Biochemist: The target is the bacterial UPF0235 protein FVE67_08905: MSAIKPHPEGTLLRIHVQPKARRTELAGSHGEALKIRVAAPALEGRANRALLEFLAQTLDLKKADLELLSGERSREKTVLIRGVSPEEVSRRLDLR

The starting binder is an antibody Fv: VH: EVQLVESGGGLVQPGGSLKLSCAASGFTINDYPMNWVRQAPGKGLEWVARISGGGDPTDTYYADSVKDRFTISRDDSKNTAYLQMNNLKTEDTAVYYCARFNLKYKSKYSYWGQGTLVTVSS VL: QTVVTQEPSLTVSPGGTVTLTCGSSTGAVTDGHYPNWVQQKPGQAPRGLIGSTSYRYSGTPARFSGSLLGGKAALTLSGVQPEDEAEYYCLLSYGDIGVFGGGTKLTVL

This is the structural model for those sequences.
Amino acid sequence: MSAIKPHPEGTLLRIHVQPKARRTELAGSHGEALKIRVAAPALEGRANRALLEFLAQTLDLKKADLELLSGERSREKTVLIRGVSPEEVSRRLDLR
Amino acid sequence: EVQLVESGGGLVQPGGSLKLSCAASGFTINDYPMNWVRQAPGKGLEWVARISGGGDPTDTYYADSVKDRFTISRDDSKNTAYLQMNNLKTEDTAVYYCARFNLKYKSKYSYWGQGTLVTVSS
Amino acid sequence: QTVVTQEPSLTVSPGGTVTLTCGSSTGAVTDGHYPNWVQQKPGQAPRGLIGSTSYRYSGTPARFSGSLLGGKAALTLSGVQPEDEAEYYCLLSYGDIGVFGGGTKLTVL
Repeated sequence: MSAIKPHPEGTLLRIHVQPKARRTELAGSHGEALKIRVAAPALEGRANRALLEFLAQTLDLKKADLELLSGERSREKTVLIRGVSPEEVSRRLDLR
Repeated sequence: EVQLVESGGGLVQPGGSLKLSCAASGFTINDYPMNWVRQAPGKGLEWVARISGGGDPTDTYYADSVKDRFTISRDDSKNTAYLQMNNLKTEDTAVYYCARFNLKYKSKYSYWGQGTLVTVSS
Repeated sequence: QTVVTQEPSLTVSPGGTVTLTCGSSTGAVTDGHYPNWVQQKPGQAPRGLIGSTSYRYSGTPARFSGSLLGGKAALTLSGVQPEDEAEYYCLLSYGDIGVFGGGTKLTVL
């Protein structure tokens, strides 16, 4: 299943998070999810905030356009990206 | 238009059980976090439970006052969230609201139902 | 036991400015508590106004603004209207759970 799915408000992105990394970066795929290394501790909201900041920066969006919908305490997360199509998200993330 | 309609409230004795329903229309319930919030007569609001959107339907969280007695769930095929309430106590007497909002993350919308009354009384 | 504290009541004249505050028994309120503000008029369901400190939900009038002020969450109403007479609840996140304040009854005289 693709990591990038359409949503009425924009795009859903499925993410597998690898915390405690040296830097926050895209790291390919993990199953059907986009793998992202996150430079933050595994627990608490720090990893989630770092993830959303990275996505906003990488997608050239405001943080208000991103919402974590699931996976608050899990490495498997779903993020809503508002106002951007799945094709455009894929392009901005430089994905095939 | 988005609507949330609670049902299943009523009168129950202490130690009893009830299951509340929150029928959603105008959006897909699986796409968003859902909350239950209650209000005892003449009192303020109390957050009760939430279930995450998408992904894992067991990604659920509870206030300490209801933990191990209440279970939030959803049925995506019926576009409905539920609150199973067991071992009810008189202090559980309240109007129960379901609401779509994200407790911890920015969201564009906040939607609330009209509430359903639960009375726990001998 | 975590307690979220709000002024029990406040009064403001129409057109005036009022600030409601929301304090935490655990210390200073930060963005990591994700302050939410909820309005409730008598006999009505609650209505969300602001989430995540300062983000107005769609449909929230611009006269409502949220901030952090002096170690508390704050809701400021500028140019208050008679229809703003209501009870206002603050909701703070502590890890995975939420805690509401006791509410502030705002009277517009």

Where do they meet?

Structural biologist: Along the target's strand L66 to S70, its flanking residues A64 and E72, the H7 to E9 loop, and helix residues N48 and L52. Binder residues carry HC or LC for heavy or light chain, and each chain is numbered sequentially. All structures and outcomes here are predictions, so real binding may differ.

Biochemist: Does HC D31→K + LC D96→E leave binding better or worse than at the start?

Structural biologist: Far worse, by prediction. HC D31 in CDR-H1 rests against H7, and LC D96 in CDR-L3 forms a salt bridge with R73. The variant has no reliable placement, so contacts cannot say whether the charge reversal or the longer acid hurts. The start remains the parent, the design each trial builds on until one beats it.

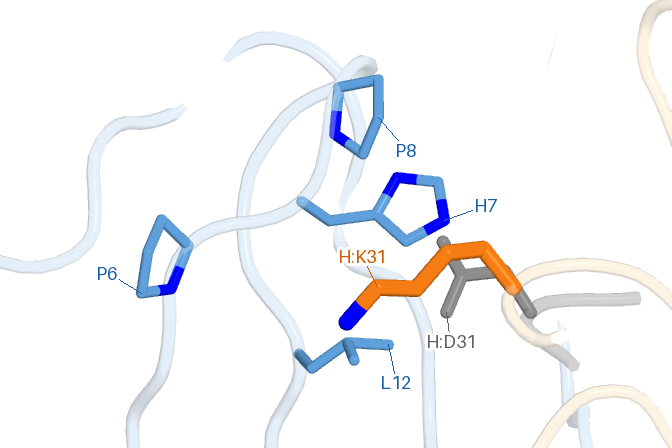
HC D31→K near H7 and P8, with the old side chain gray, the new orange and target residues blue. Here and below, any dashes link polar atoms that lie close in one sampled model; a bond that most other predictions lack is treated as absent in the text.

Biochemist: Would HC D31→Q + HC K104→Q tighten or loosen the grip?

Structural biologist: Loosen it greatly, the model says. HC D31 contacts H7, while HC K104 in CDR-H3 pairs with E72. The new arrangement is uncertain, but neutral glutamine cannot replace that salt bridge.

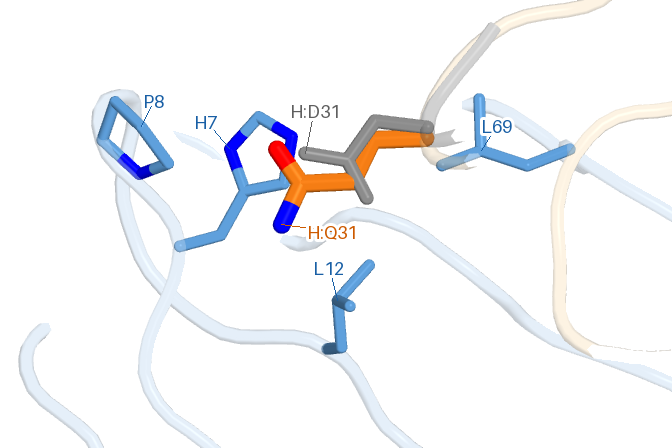
HC D31→Q near H7, P8 and L12.

Biochemist: Give me a call on HC K106→V + LC D96→S: keep, cut, or indifferent?

Structural biologist: Keep; predicted binding improves greatly, making this the parent. HC V106 in CDR-H3 retains lysine's contact with A64 and adds a backbone hydrogen bond to R82. LC S96 gives up the R73 salt bridge and only grazes E72. HC P33 meets L69, while HC Y105 leaves E72. Removing positive charge near R82 may help, though neither mutation is isolated.

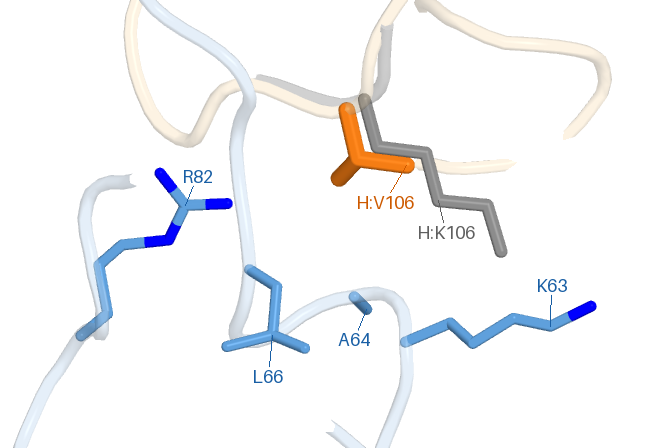
HC K106→V near A64 and R82.

Biochemist: Is HC Y105→Q + LC Y34→D better or worse than that parent?

Structural biologist: Far worse, as modelled. HC Y105 hydrogen-bonds to N48 and lies against L52 and L68; glutamine keeps only L68. In CDR-L1, LC D34 loses tyrosine's faint touch on R49, and the bridge from HC K104 to E72 also goes. The leucines probably prefer a broad ring.

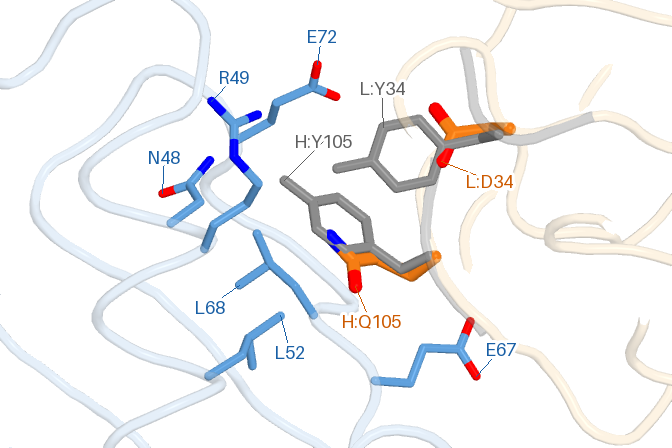
HC Y105→Q + LC Y34→D near N48, R49, L52 and L68.

Biochemist: Would HC Y105→N + HC S107→D tighten or loosen the hold?

Structural biologist: Loosen it sharply, in the prediction. The ring against L52 and L68 disappears, and no dependable pose emerges. HC S107 hydrogen-bonds to E67, so aspartate there may repel its former partner.

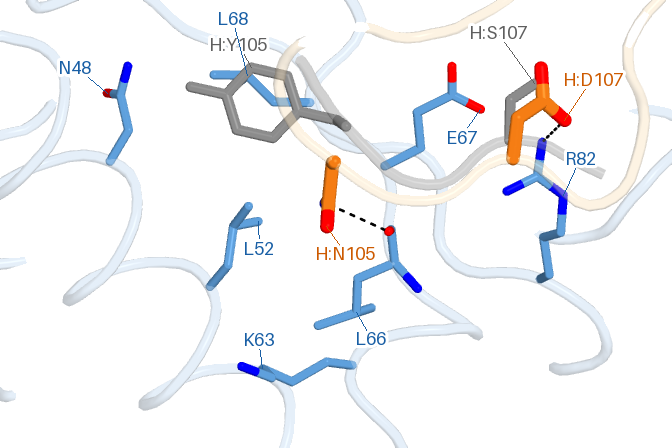
HC Y105→N + HC S107→D near L52, E67 and L68.

Biochemist: Keep or cut HC S107→V + HC Y109→N?

Structural biologist: Cut; expected binding is far weaker. Valine lacks the hydroxyl that bonds to E67, and asparagine removes the CDR-H3 ring resting on E9. Either loss could matter, but the new contacts are unresolved.

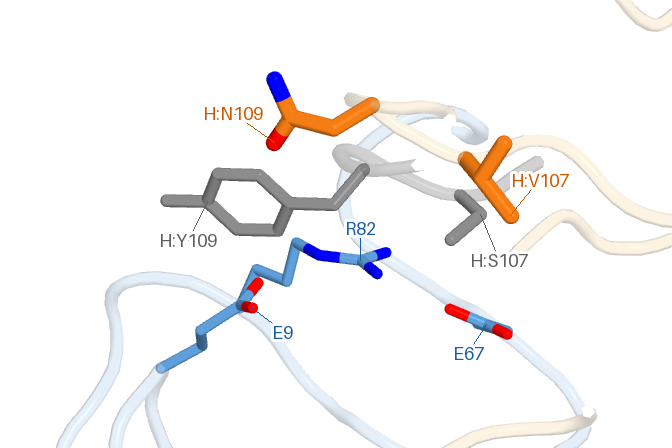
HC S107→V + HC Y109→N near E9, E67 and R82.

Biochemist: Better or worse with HC Y32→I + HC Y105→K?

Structural biologist: Far worse, computationally. HC Y32 in CDR-H1 hydrogen-bonds to H7 and E9, which isoleucine's side chain cannot do, and lysine would bring charge beside L52 and L68. That is inference, since the model cannot place this variant confidently.

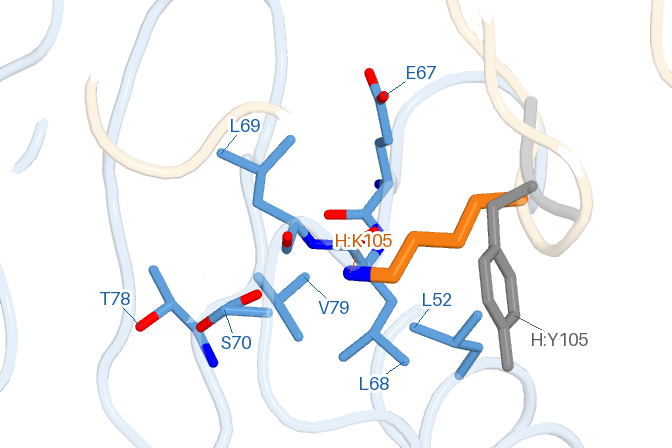
HC Y105→K laid onto the parent's pose, near L52, E67 and L68.

Biochemist: Does HC Y105→W + LC Y55→P tighten or loosen the grip?

Structural biologist: It loosens the predicted grip. Tryptophan keeps L52 and reaches R49, but loses L68 and the N48 hydrogen bond. Proline in CDR-L2 abandons tyrosine's contact with A64. The drop is milder than in the other HC Y105 trials, perhaps because an aromatic ring survives.

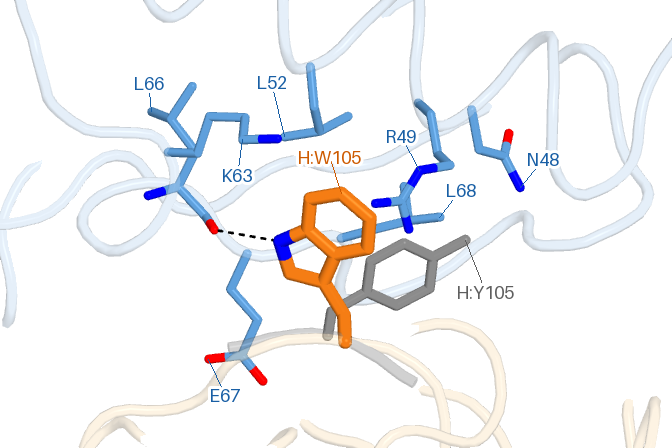
HC Y105→W near N48, R49, L52 and L68.

Biochemist: Your call on HC K104→I + HC Y109→W?

Structural biologist: Cut; modelled binding falls steeply. Isoleucine cannot pair with E72, and tryptophan enlarges the ring beside E9. There is no trustworthy structure, but both trials that neutralize HC K104 fare badly, suggesting its charge matters.

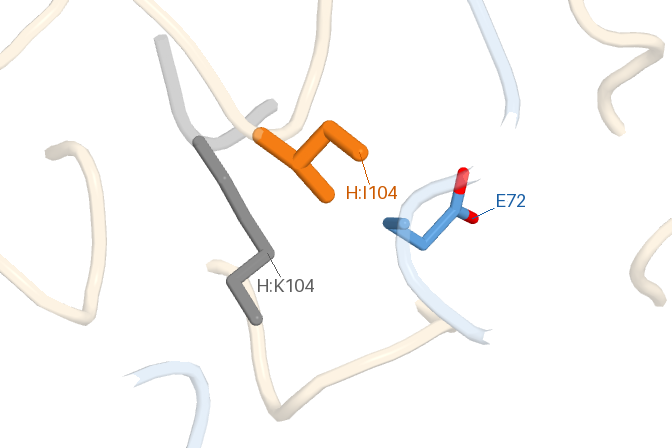
HC K104→I near E72.

Biochemist: Does HC R50→I + HC G54→R bind better or worse?

Structural biologist: Worse, by prediction. Both sit in CDR-H2. Isoleucine forfeits the salt bridge to E72, while HC R54, like the glycine, merely brushes S70. HC Y105 gains contacts with E67 and E72, apparently too little to replace the charge pair.

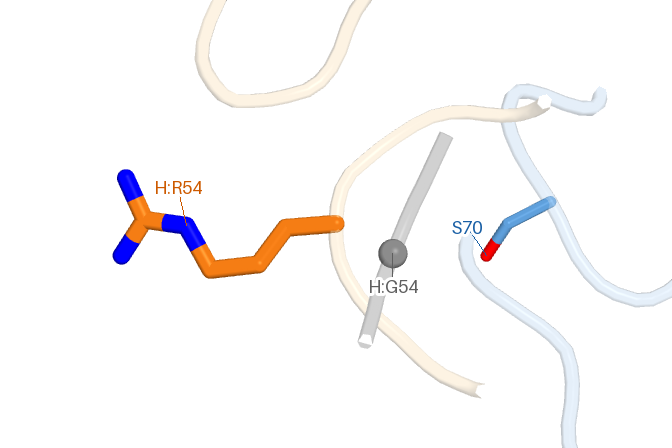
HC G54→R near S70.

Biochemist: Tighter or looser with HC V106→S + HC K108→R?

Structural biologist: Looser, the model expects. Serine keeps the backbone bond to R82 but trades packing against A64 for a hydrogen bond to its backbone. HC K108 in CDR-H3 scarcely reaches E9 and R82; arginine brings positive charge close to R82, probably unfavorably. HC D31 and HC Y32 also lose hydrogen bonds to H7, and HC P33 leaves L69.

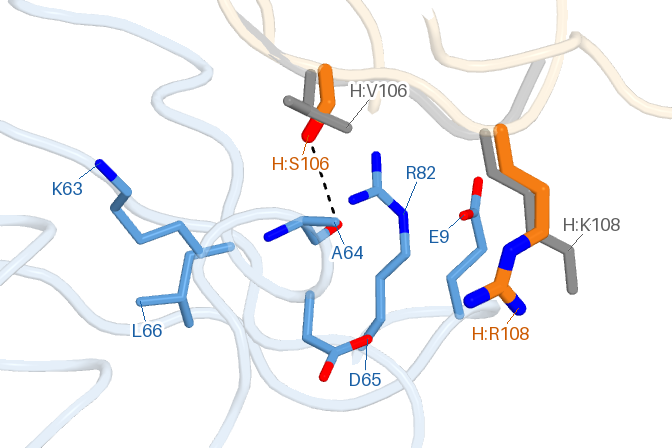
HC V106→S + HC K108→R near E9, A64 and R82.

Biochemist: Keep, cut, or indifferent on HC D31→Y + HC D56→P?

Structural biologist: Keep; computed binding improves, and this becomes the parent. Where HC D31 engages only H7, tyrosine spreads across H7, P8 and L12, with a backbone bond to H7. In CDR-H2, HC P56 replaces an unengaged aspartate, leaning on R14 and making backbone bonds to S70 and T78. HC P57 settles against S70 and G71. The added packing plausibly outweighs losses such as HC G53's backbone bond with L69.

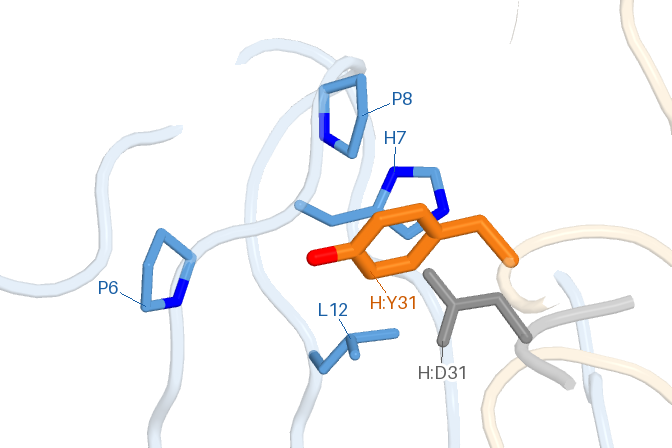
HC D31→Y near H7, P8 and L12.

Biochemist: Is HC Y32→Q + HC S52→N better or worse than this parent?

Structural biologist: Far worse, as predicted. HC Y32 lies against H7 and E9 and hydrogen-bonds to E9, while HC S52 in CDR-H2 touches S70. Glutamine loses the ring and asparagine may crowd the strand, though the variant's position is unclear.

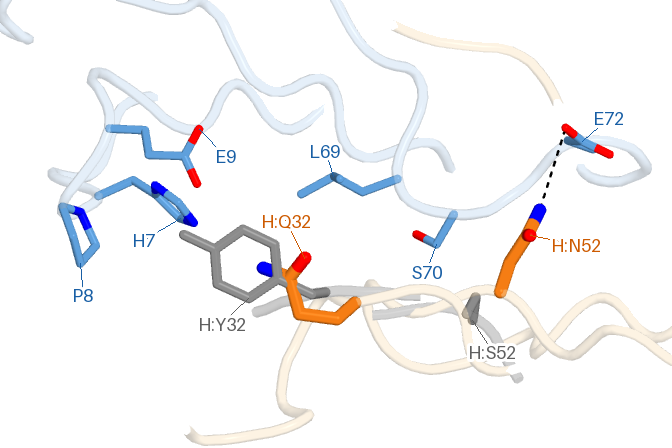
HC Y32→Q + HC S52→N near H7, E9 and S70.

Biochemist: Would HC R50→H + HC R100→S tighten or loosen things?

Structural biologist: Loosen them greatly, in the model. HC R50 bridges to E72, and HC R100 in CDR-H3 to E9. Neither replacement holds a contact, probably being too short and largely uncharged. HC P56 also loses its contacts, and new hydrogen bonds elsewhere do not compensate.

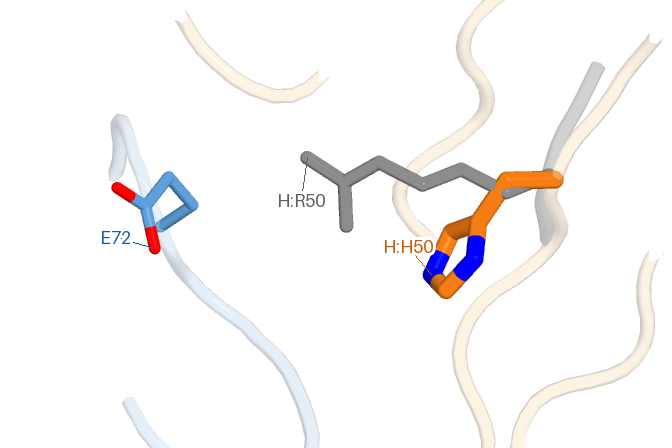
HC R50→H near E72.

Biochemist: What is the call on HC Y32→E + HC S107→N?

Structural biologist: Cut; predicted binding is much weaker. Glutamate swaps tyrosine's packing and hydrogen bond for a negative charge beside E9, a likely repulsion, and HC Y31 loses its packing with H7 and P8. HC N107, like the parent's serine, only skims E67.

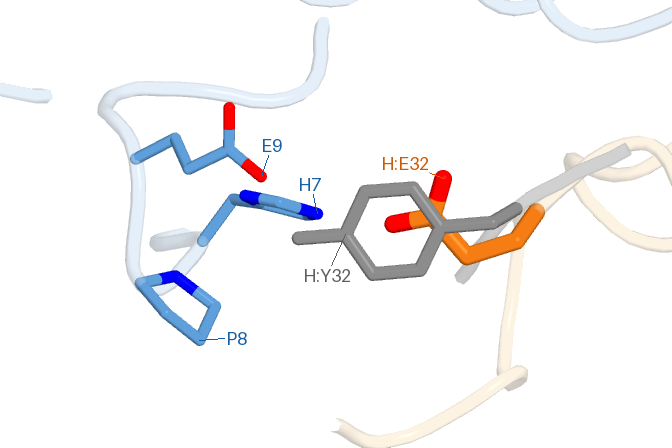
HC Y32→E near H7, P8 and E9.

Biochemist: Does HC V106→I + LC G32→D leave binding better or worse?

Structural biologist: Better, by prediction, so it becomes the parent. Isoleucine preserves the A64 packing and R82 backbone bond. In CDR-L1, LC D32 forms a salt bridge with R49 where glycine has no lasting contact, and HC G53 regains its bond with L69. The charge pair is a plausible cause, but the mutations come together.

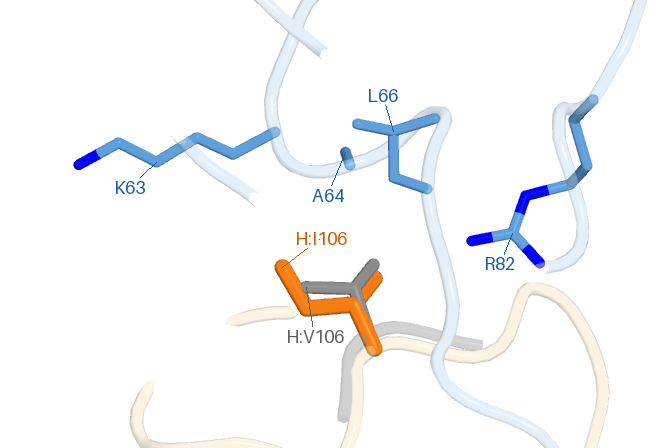
HC V106→I near A64 and R82.

Biochemist: Would HC P57→T + HC S107→K tighten or loosen the grip?

Structural biologist: Loosen it severely, as computed. HC P57 nestles against S70, G71 and E76, with a backbone bond to S70, while HC S107 grazes E67 and R82. Threonine may relax the loop and lysine may repel R82, but no convincing pose shows either.

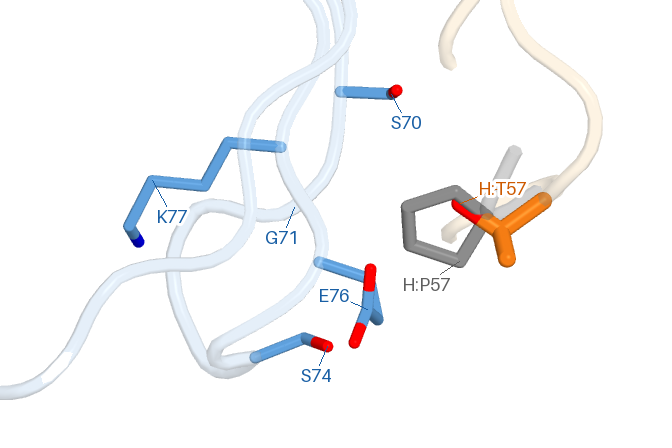
HC P57→T near S70, G71 and E76.

Biochemist: Which design ranks highest overall?

Structural biologist: The one carrying HC D31→Y + HC D56→P + HC K106→I + LC G32→D + LC D96→S, predicted with a confident interface to bind far better than the start: VH: EVQLVESGGGLVQPGGSLKLSCAASGFTINYYPMNWVRQAPGKGLEWVARISGGGPPTDTYYADSVKDRFTISRDDSKNTAYLQMNNLKTEDTAVYYCARFNLKYISKYSYWGQGTLVTVSS VL: QTVVTQEPSLTVSPGGTVTLTCGSSTGAVTDDHYPNWVQQKPGQAPRGLIGSTSYRYSGTPARFSGSLLGGKAALTLSGVQPEDEAEYYCLLSYGSIGVFGGGTKLTVL

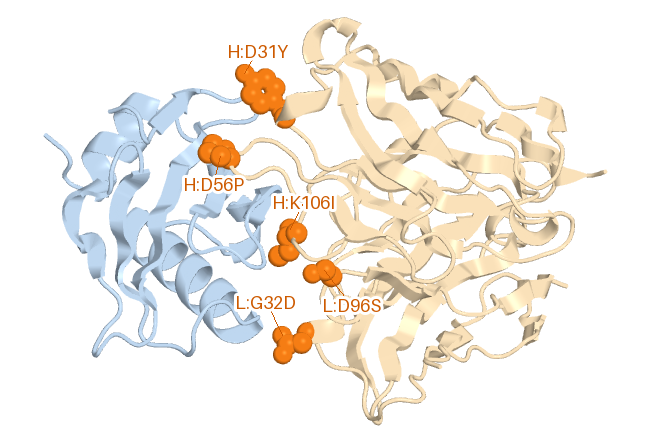
The final complex, with the target pale blue, the binder pale orange and side chains differing from the start as orange spheres.

Biochemist: What does this target want from a binder?

Structural biologist: Every trial pairs mutations, so individual preferences are inferred. The predictions favor complementary charges: HC R50 and HC K104 for E72, HC R100 for E9, and LC D32 for R49. They favor tyrosines at HC 31 and HC 32 over the H7 loop and at HC 105 against L52 and L68, plus a branched hydrophobic residue at HC 106 joining LC Y55 on A64.

Along the strand, they favor prolines at HC 56 and HC 57, small residues at HC 52 and HC 107, and hydrogen bonds from HC G53 and HC N102. They disfavor stripping those rings, neutralizing the partners of E9 and E72, and placing acid beside E9 or E67 or extra positive charge beside R82.